# Fitting a minibinder to a STAS/SEC14 domain surface

The chemical problem at this site was its mixed character: exposed aromatic and aliphatic side chains lay among charged and polar ones, so a binder had to cover the greasy patches without stranding their neighbours away from water. The target was a STAS/SEC14 domain-containing protein from Hymenobacteraceae, and the binder was a 94-residue minibinder. All structures and effects on binding described here came from computational prediction, not from laboratory measurement.

Target sequence: MILYKSDCLEIQYHKEYKLIETRWLQFATSNEYRAGLNQYLEAVSRNEVRLWLGDYRLGKVVKLEDQEWAAKDWFTRFLPLSTGIEKMARVQAQDIFSQISSDGMKEKLDIDGLPFQFSEFKYYESAKDWLLEEYR

Starting binder: QLVKAPGNLAQVELTSESGTEYNVLFKRKEDEDDPDNPKKVTLYAVNLDTGEVIHIDPLDPEQFEVEYDSDDDIYEVKVVINGEELEFKVQYEN

In the starting model, the binder's Asn23, Leu25, Tyr44 and Val46 gathered around the target's helical Phe97. Binder Leu9, Gln11 and Leu25 met target Ile100. Along a target loop and the adjoining helix, binder Val46 and Leu48 covered target Val61, binder Glu21 formed a salt bridge with target Lys63, and binder Glu13 hydrogen-bonded to the backbone of target Leu64.

A script chose the replacements, all in the binder, and each round was built on and compared with the running best.

## The central strands

Round 1 made p.Asn23Phe in strand 3, which was predicted to leave binding essentially unchanged. Asparagine had touched target Phe97, and the phenyl ring reached target Val61 as well. The extra nonpolar contact brought no clear benefit here, so the starting design remained the running best.

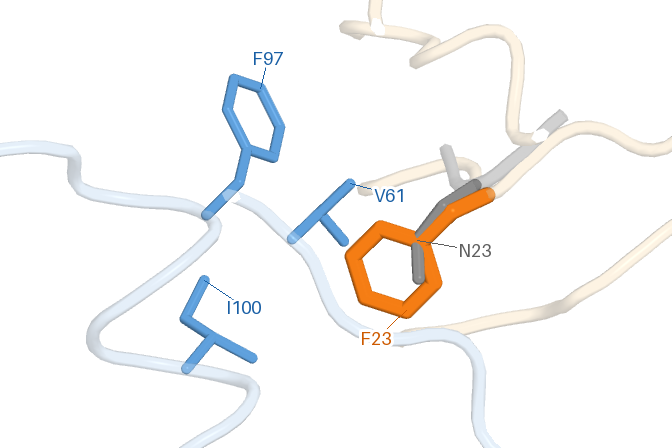
Binder p.Asn23Phe is shown with the old side chain in gray, the new one in orange, and target Val61, Phe97 and Ile100 in blue. The close-ups each come from a single predicted structure, whose polar contacts are dashed; the text follows the consensus of the predictions, so the two can differ.

In round 2, p.Leu9Phe/p.Asn47Tyr was predicted to diminish binding sharply. Binder Leu9 in strand 2 had rested against target Ile100, while binder Asn47 in strand 4 had grazed target Phe27. The variant could not be placed reliably on the target and was dropped. The larger rings may have crowded the interface, but neither could be blamed individually.

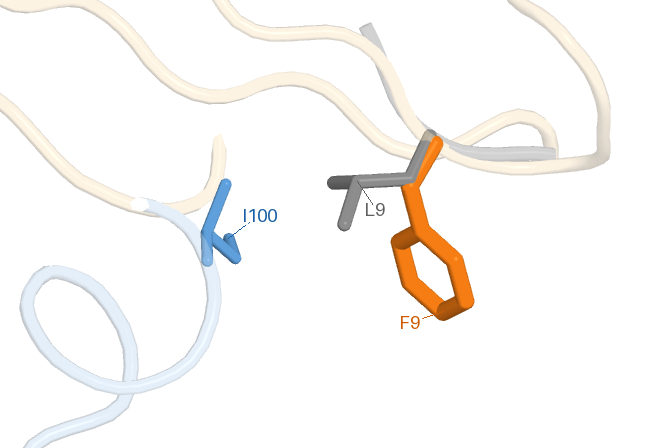
Binder p.Leu9Phe appears beside target Ile100, with the variant laid onto the earlier design's pose.

Round 3 brought p.Glu13Tyr/p.Val46Trp and a large fall in predicted binding. No dependable arrangement of the complex emerged. Tyrosine removed the strand 2 carboxylate that had bonded to the backbone of target Leu64, and tryptophan added bulk where strand 4 met target Val61 and Phe97. Either could have done the damage, and both were discarded.

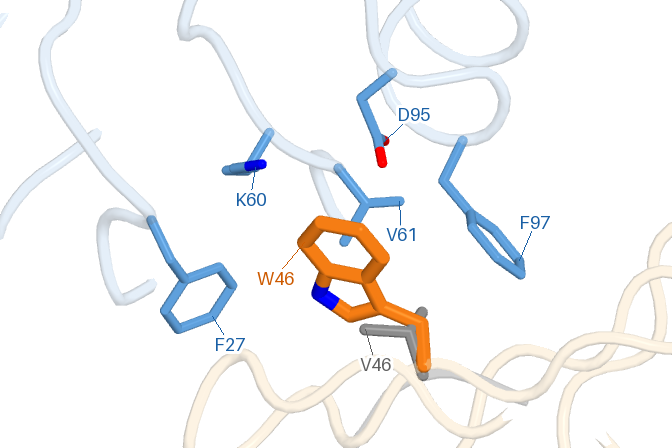
Binder p.Val46Trp is drawn with target Phe27, Lys60, Val61, Asp95 and Phe97.

Round 4, p.Val46Ser, was predicted to boost binding. Serine touched target Val61 and Phe97 just as valine had, so the contacts alone did not explain the gain. Possibly a smaller, unbranched side chain let the surfaces settle together more comfortably. This variant became the running best.

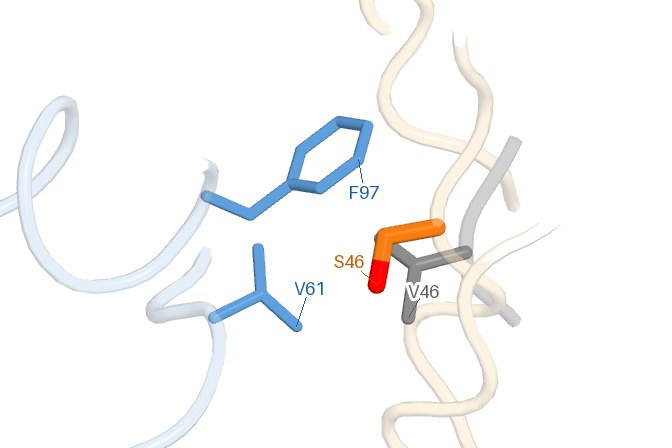
Binder p.Val46Ser is shown next to target Val61 and Phe97.

## The loop after strand 4 and its surroundings

With p.Gln11Glu/p.Leu48Phe, round 5 greatly diminished predicted binding. Binder Gln11 had lightly brushed target Leu64, Gln67 and Ile100, and binder Leu48, in the loop, had lain against target Val61 and Lys63. A new charge near nonpolar residues or an ill-fitting ring might have been responsible, but the model gave no trustworthy placement to inspect. Neither replacement was kept.

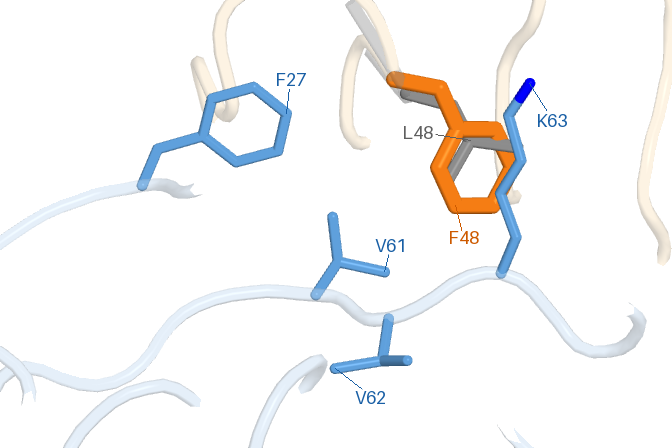
Binder p.Leu48Phe appears with target Phe27, Val61, Val62 and Lys63.

The loop pair of round 6, p.Asp49Ile/p.Thr50Ile, was predicted to diminish binding severely. Both original residues had only skimmed target Phe27, and the variant's position on the target was uncertain. Aspartate and threonine often support turns through local hydrogen bonds, so the isoleucines may have disturbed the loop's shape. The running best stood.

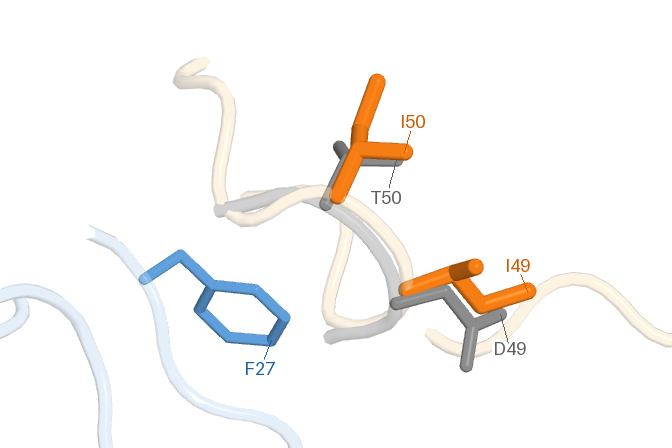
Binder p.Asp49Ile/p.Thr50Ile is drawn near target Phe27.

Round 7 introduced p.Glu17Pro/p.Val53Asn, which boosted predicted binding. Binder position 17, in another loop, had no lasting target contact before or after. In strand 5, Asn53 kept valine's contact with target Phe97 and added a hydrogen bond to target Asp95. Elsewhere, binder Asn23 gained target Val61 and binder Leu25 lost target Ile96.

An amide plausibly suited this boundary between a ring and a carboxylate, although proline might also have helped by stiffening its loop. Both were carried forward, their contributions unresolved.

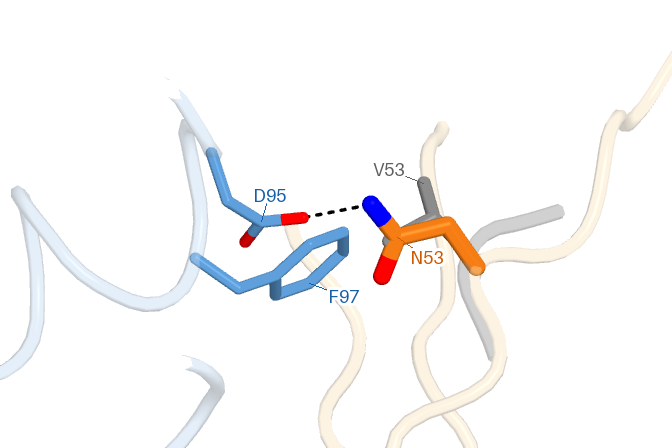
Binder p.Val53Asn is shown with target Asp95 and Phe97.

In round 8, p.Gly51Val was predicted to diminish binding drastically. This strand 5 glycine had sat at the fringe of target Phe27, Lys60 and Val61, and with valine no reliable complex was found. Glycine, which stayed, may have been needed for its small size or for backbone angles that other residues adopt poorly.

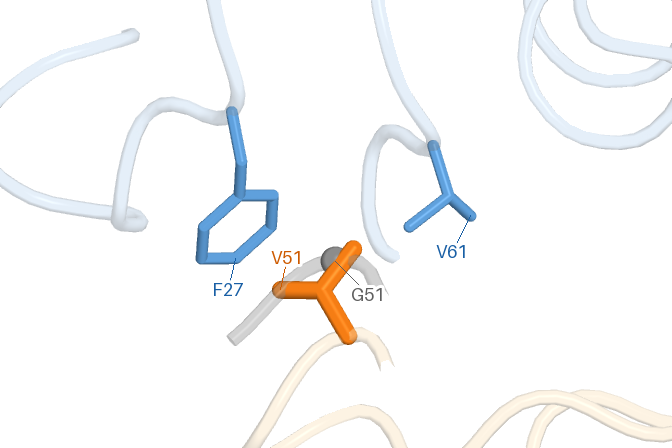
Binder p.Gly51Val appears beside target Phe27 and Val61.

## The nonpolar centre and its edges

Round 9 combined p.Asn23Phe/p.Tyr44Leu and was predicted to boost binding. Binder Phe23 retained asparagine's contacts with target Val61 and Phe97 and extended to target Leu64, while binder Leu44 in strand 4 took over tyrosine's contact with target Phe97. Binder Gln11 also settled against target Ile100, and binder Glu13 lost its contact with target Lys63.

Since p.Asn23Phe alone had been neutral in the starting design, the gain could have come from leucine, from the pairing, or from phenylalanine in its changed surroundings. Both replacements entered the running best.

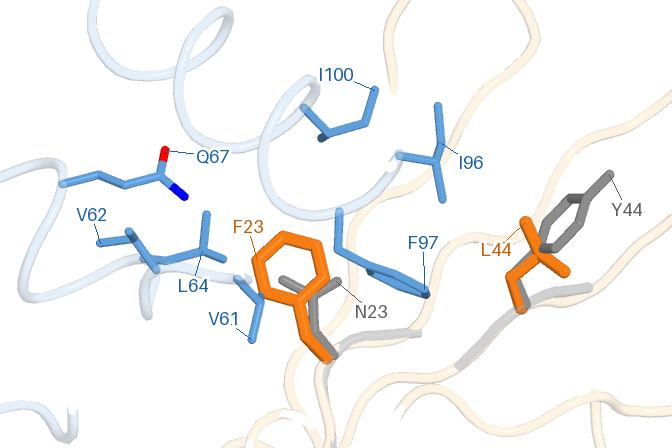
Binder p.Asn23Phe/p.Tyr44Leu is drawn among target residues including Val61, Leu64, Phe97 and Ile100.

For p.Gln11Trp/p.Thr50Met in round 10, the prediction was much diminished binding. Tryptophan added target Leu64 to glutamine's contact with target Ile100, while methionine, like threonine, hardly reached target Phe27. Binder Phe23 traded target Leu64 for Ile100, binder Leu25 regained target Ile96, and binder Ser46 lost target Val61. The added bulk may have shifted the sheet into a poorer fit, and the pair was set aside.

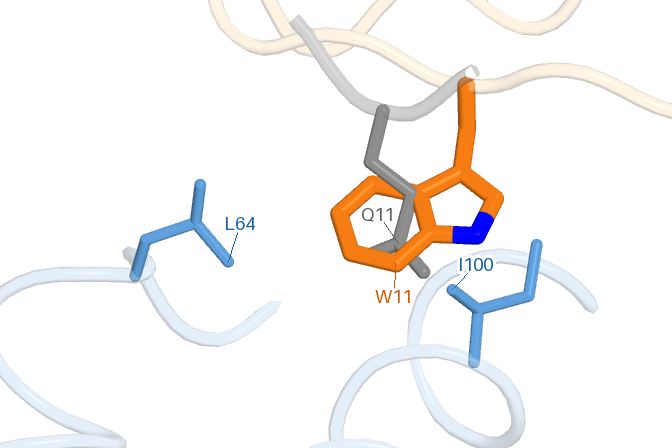
Binder p.Gln11Trp is shown with target Leu64 and Ile100.

Round 11 tried p.Thr50Ser/p.Gly51Trp, and predicted binding fell steeply. Serine gave up threonine's faint contact with target Phe27, whereas tryptophan lay against target Gln26 and Phe27. Binder Leu9 gained target Ile100 and binder Gln11 gained target Leu64, but binder Ser46 again lost target Val61. The new contacts perhaps failed to compensate for a distorted turn, and neither replacement survived.

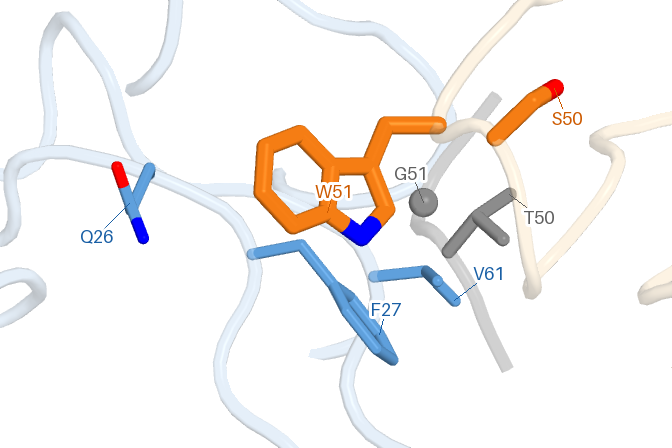
Binder p.Thr50Ser/p.Gly51Trp appears with target Gln26, Phe27 and Val61.

## Facing target Lys63 and the nearby helices

In round 12, p.Phe23Tyr/p.Leu48Ile was predicted to diminish binding greatly. Binder Tyr23 kept target Val61 and Leu64 and hydrogen-bonded to target Gln67, but lost target Phe97. Isoleucine preserved leucine's contacts with target Val61 and Lys63, and binder Glu13 regained that lysine. Exchanging aromatic packing for a hydrogen bond may have been costly, though isoleucine's different shape could also have mattered. The running best was unchanged.

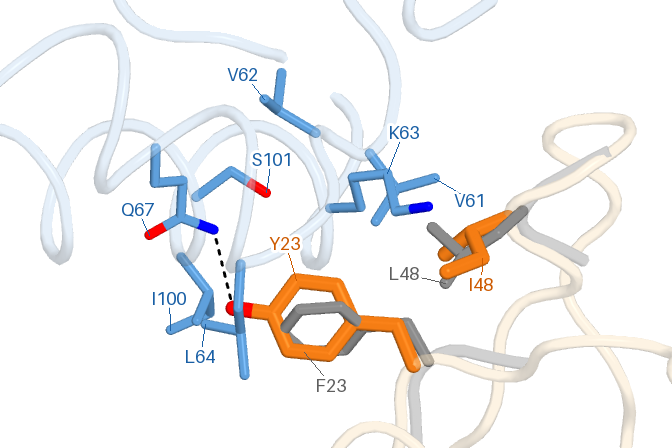
Binder p.Phe23Tyr/p.Leu48Ile is drawn with target residues including Val61, Lys63, Leu64 and Gln67.

Round 13 made p.Leu48Val alone, which diminished predicted binding. Valine still touched target Val61 and Lys63, while binder Glu13 gained target Lys63 and binder Phe23 gained target Ile100. No missing contact accounted for the decline. Leucine was retained, its longer reach possibly giving a snugger fit against the lysine's hydrocarbon stem.

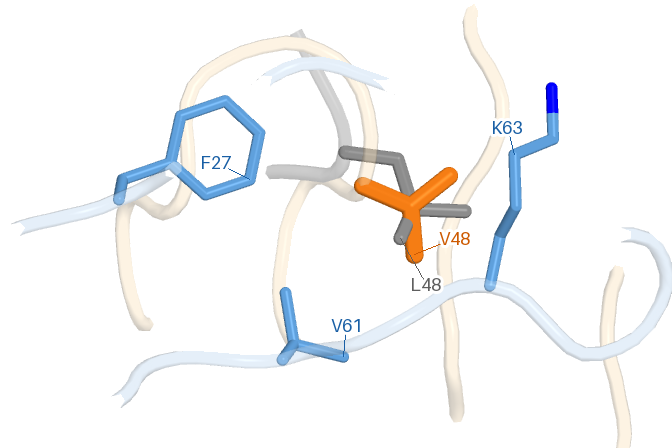
Binder p.Leu48Val is shown beside target Phe27, Val61 and Lys63.

Round 14, p.Leu25Tyr/p.Ser70Glu, was also predicted to diminish binding. Tyrosine in strand 3 met target Phe97 and Ile100 as leucine had, and binder loop position 70 made no persistent contact with either side chain in place. Binder Gln11 lost target Ile100, while binder Glu13 gained target Lys63. The ring may have displaced its neighbours, but an effect of the added charge could not be excluded. Both were dropped.

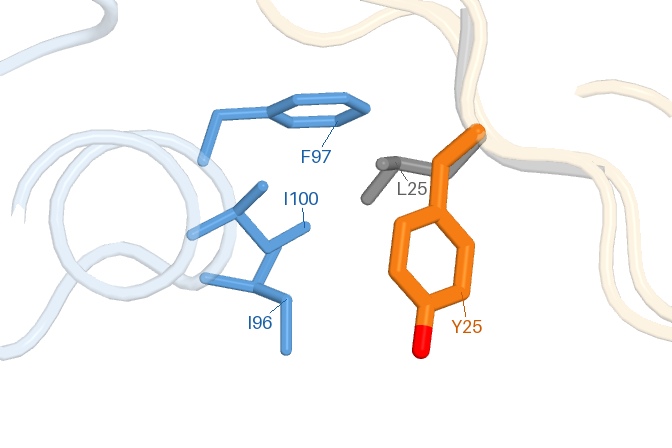
Binder p.Leu25Tyr appears with target Ile96, Phe97 and Ile100.

After p.Glu21Arg/p.Phe23Tyr in round 15, predicted binding was far weaker. Arginine in strand 3 replaced the salt bridge to target Lys63 with a nearby positive charge. Binder Tyr23 again bonded to target Gln67 and lost target Phe97, and both it and binder Glu13 now touched target Lys63. Repulsion and lost ring packing were each plausible causes, and the pair was not kept.

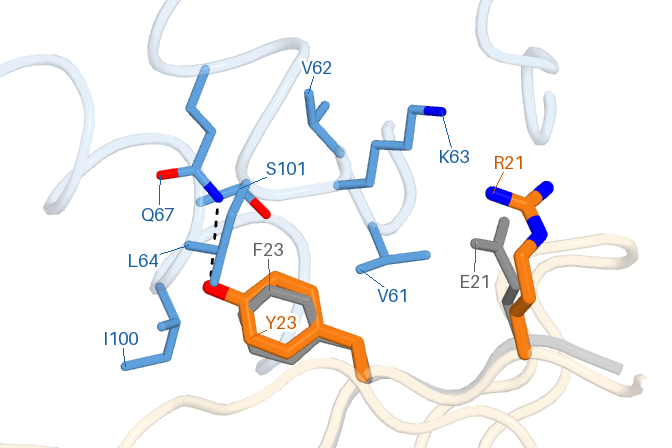
Binder p.Glu21Arg/p.Phe23Tyr is drawn with target residues including Val61, Lys63, Leu64 and Gln67.

## Strand 4 and the turn beside target Phe27

Round 16 applied p.Ser46Val and was predicted to diminish binding. Both side chains touched target Val61 and Phe97, and binder Phe23 picked up target Ile100. As in round 4, the contacts gave no clear reason, but the preference for serine had now held in two backgrounds. Serine stayed.

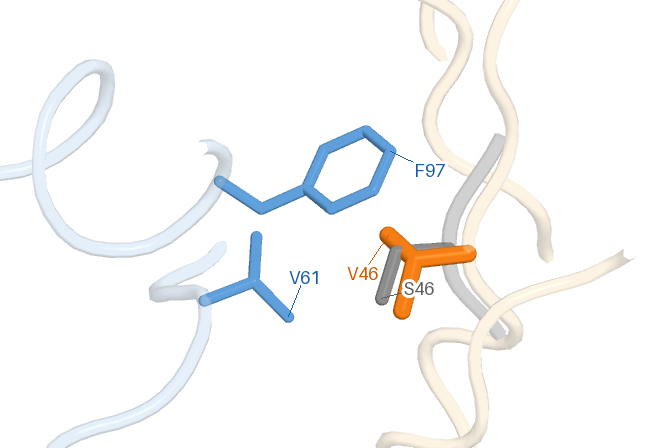
Binder p.Ser46Val is shown against target Val61 and Phe97.

In round 17, p.Thr50Leu diminished computed binding. Leucine came no more than marginally into contact with target Phe27, as had threonine, while binder Ser46 lost target Val61. This suggested that the loop residue influenced how the neighbouring strand sat. The running best kept threonine.

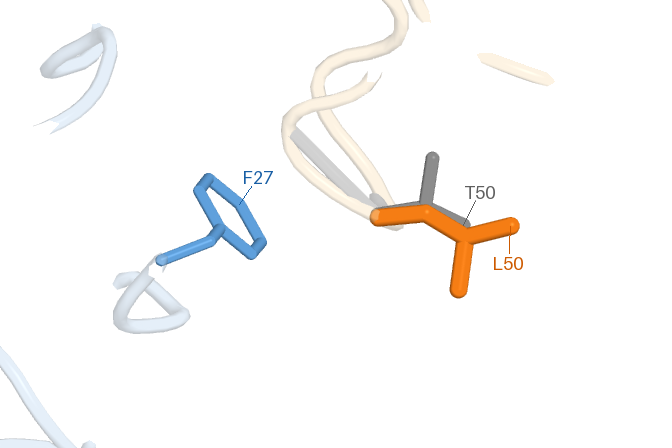
Binder p.Thr50Leu appears near target Phe27.

Round 18 paired p.Ser46Val/p.Thr50Asp, which was predicted to diminish binding sharply. Valine kept serine's contacts with target Val61 and Phe97, and aspartate merely grazed target Phe27, so the contacts left the loss unexplained. Because valine alone had cost less in round 16, aspartate probably added to the harm in this combination. The pair was discarded.

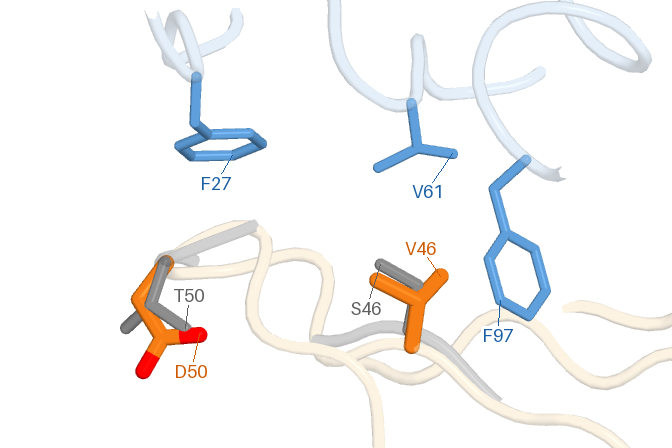
Binder p.Ser46Val/p.Thr50Asp is drawn with target Phe27, Val61 and Phe97.

## The interface as a whole

The overall best was the design from round 9, which carried p.Glu17Pro/p.Asn23Phe/p.Tyr44Leu/p.Val46Ser/p.Val53Asn. It was predicted to bind far better than the start, with a confidently modelled interface.

Final binder: QLVKAPGNLAQVELTSPSGTEYFVLFKRKEDEDDPDNPKKVTLLASNLDTGENIHIDPLDPEQFEVEYDSDDDIYEVKVVINGEELEFKVQYEN

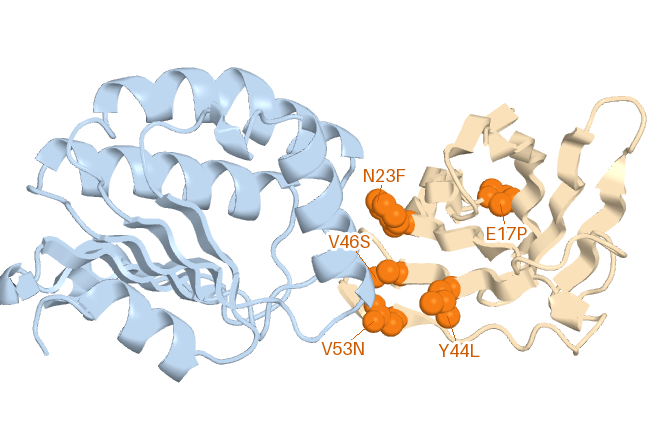
The whole final complex is shown with the target in pale blue, the binder in pale orange, and side chains that differ from the start as orange spheres.

The predictions favored a nonpolar centre of binder Phe23, Leu25 and Leu44 around target Phe97, with a small serine at binder position 46 and leucine at 48 against target Val61 and Lys63. Around it, the favored design kept matched polar partners: binder Glu13 for the backbone of target Leu64, binder Glu21 for target Lys63, and binder Asn53 for target Asp95. Binder Gln11 helped cover target Ile100.

The predictions also favored leaving binder Thr50 and Gly51 alone, despite their scant contact with the target. Single replacements argued against valine at binder positions 46, 48 and 51 and leucine at 50. Paired replacements argued, less conclusively, against a positive charge at 21, tyrosine at 23, and additional large rings across the sheet and its edges.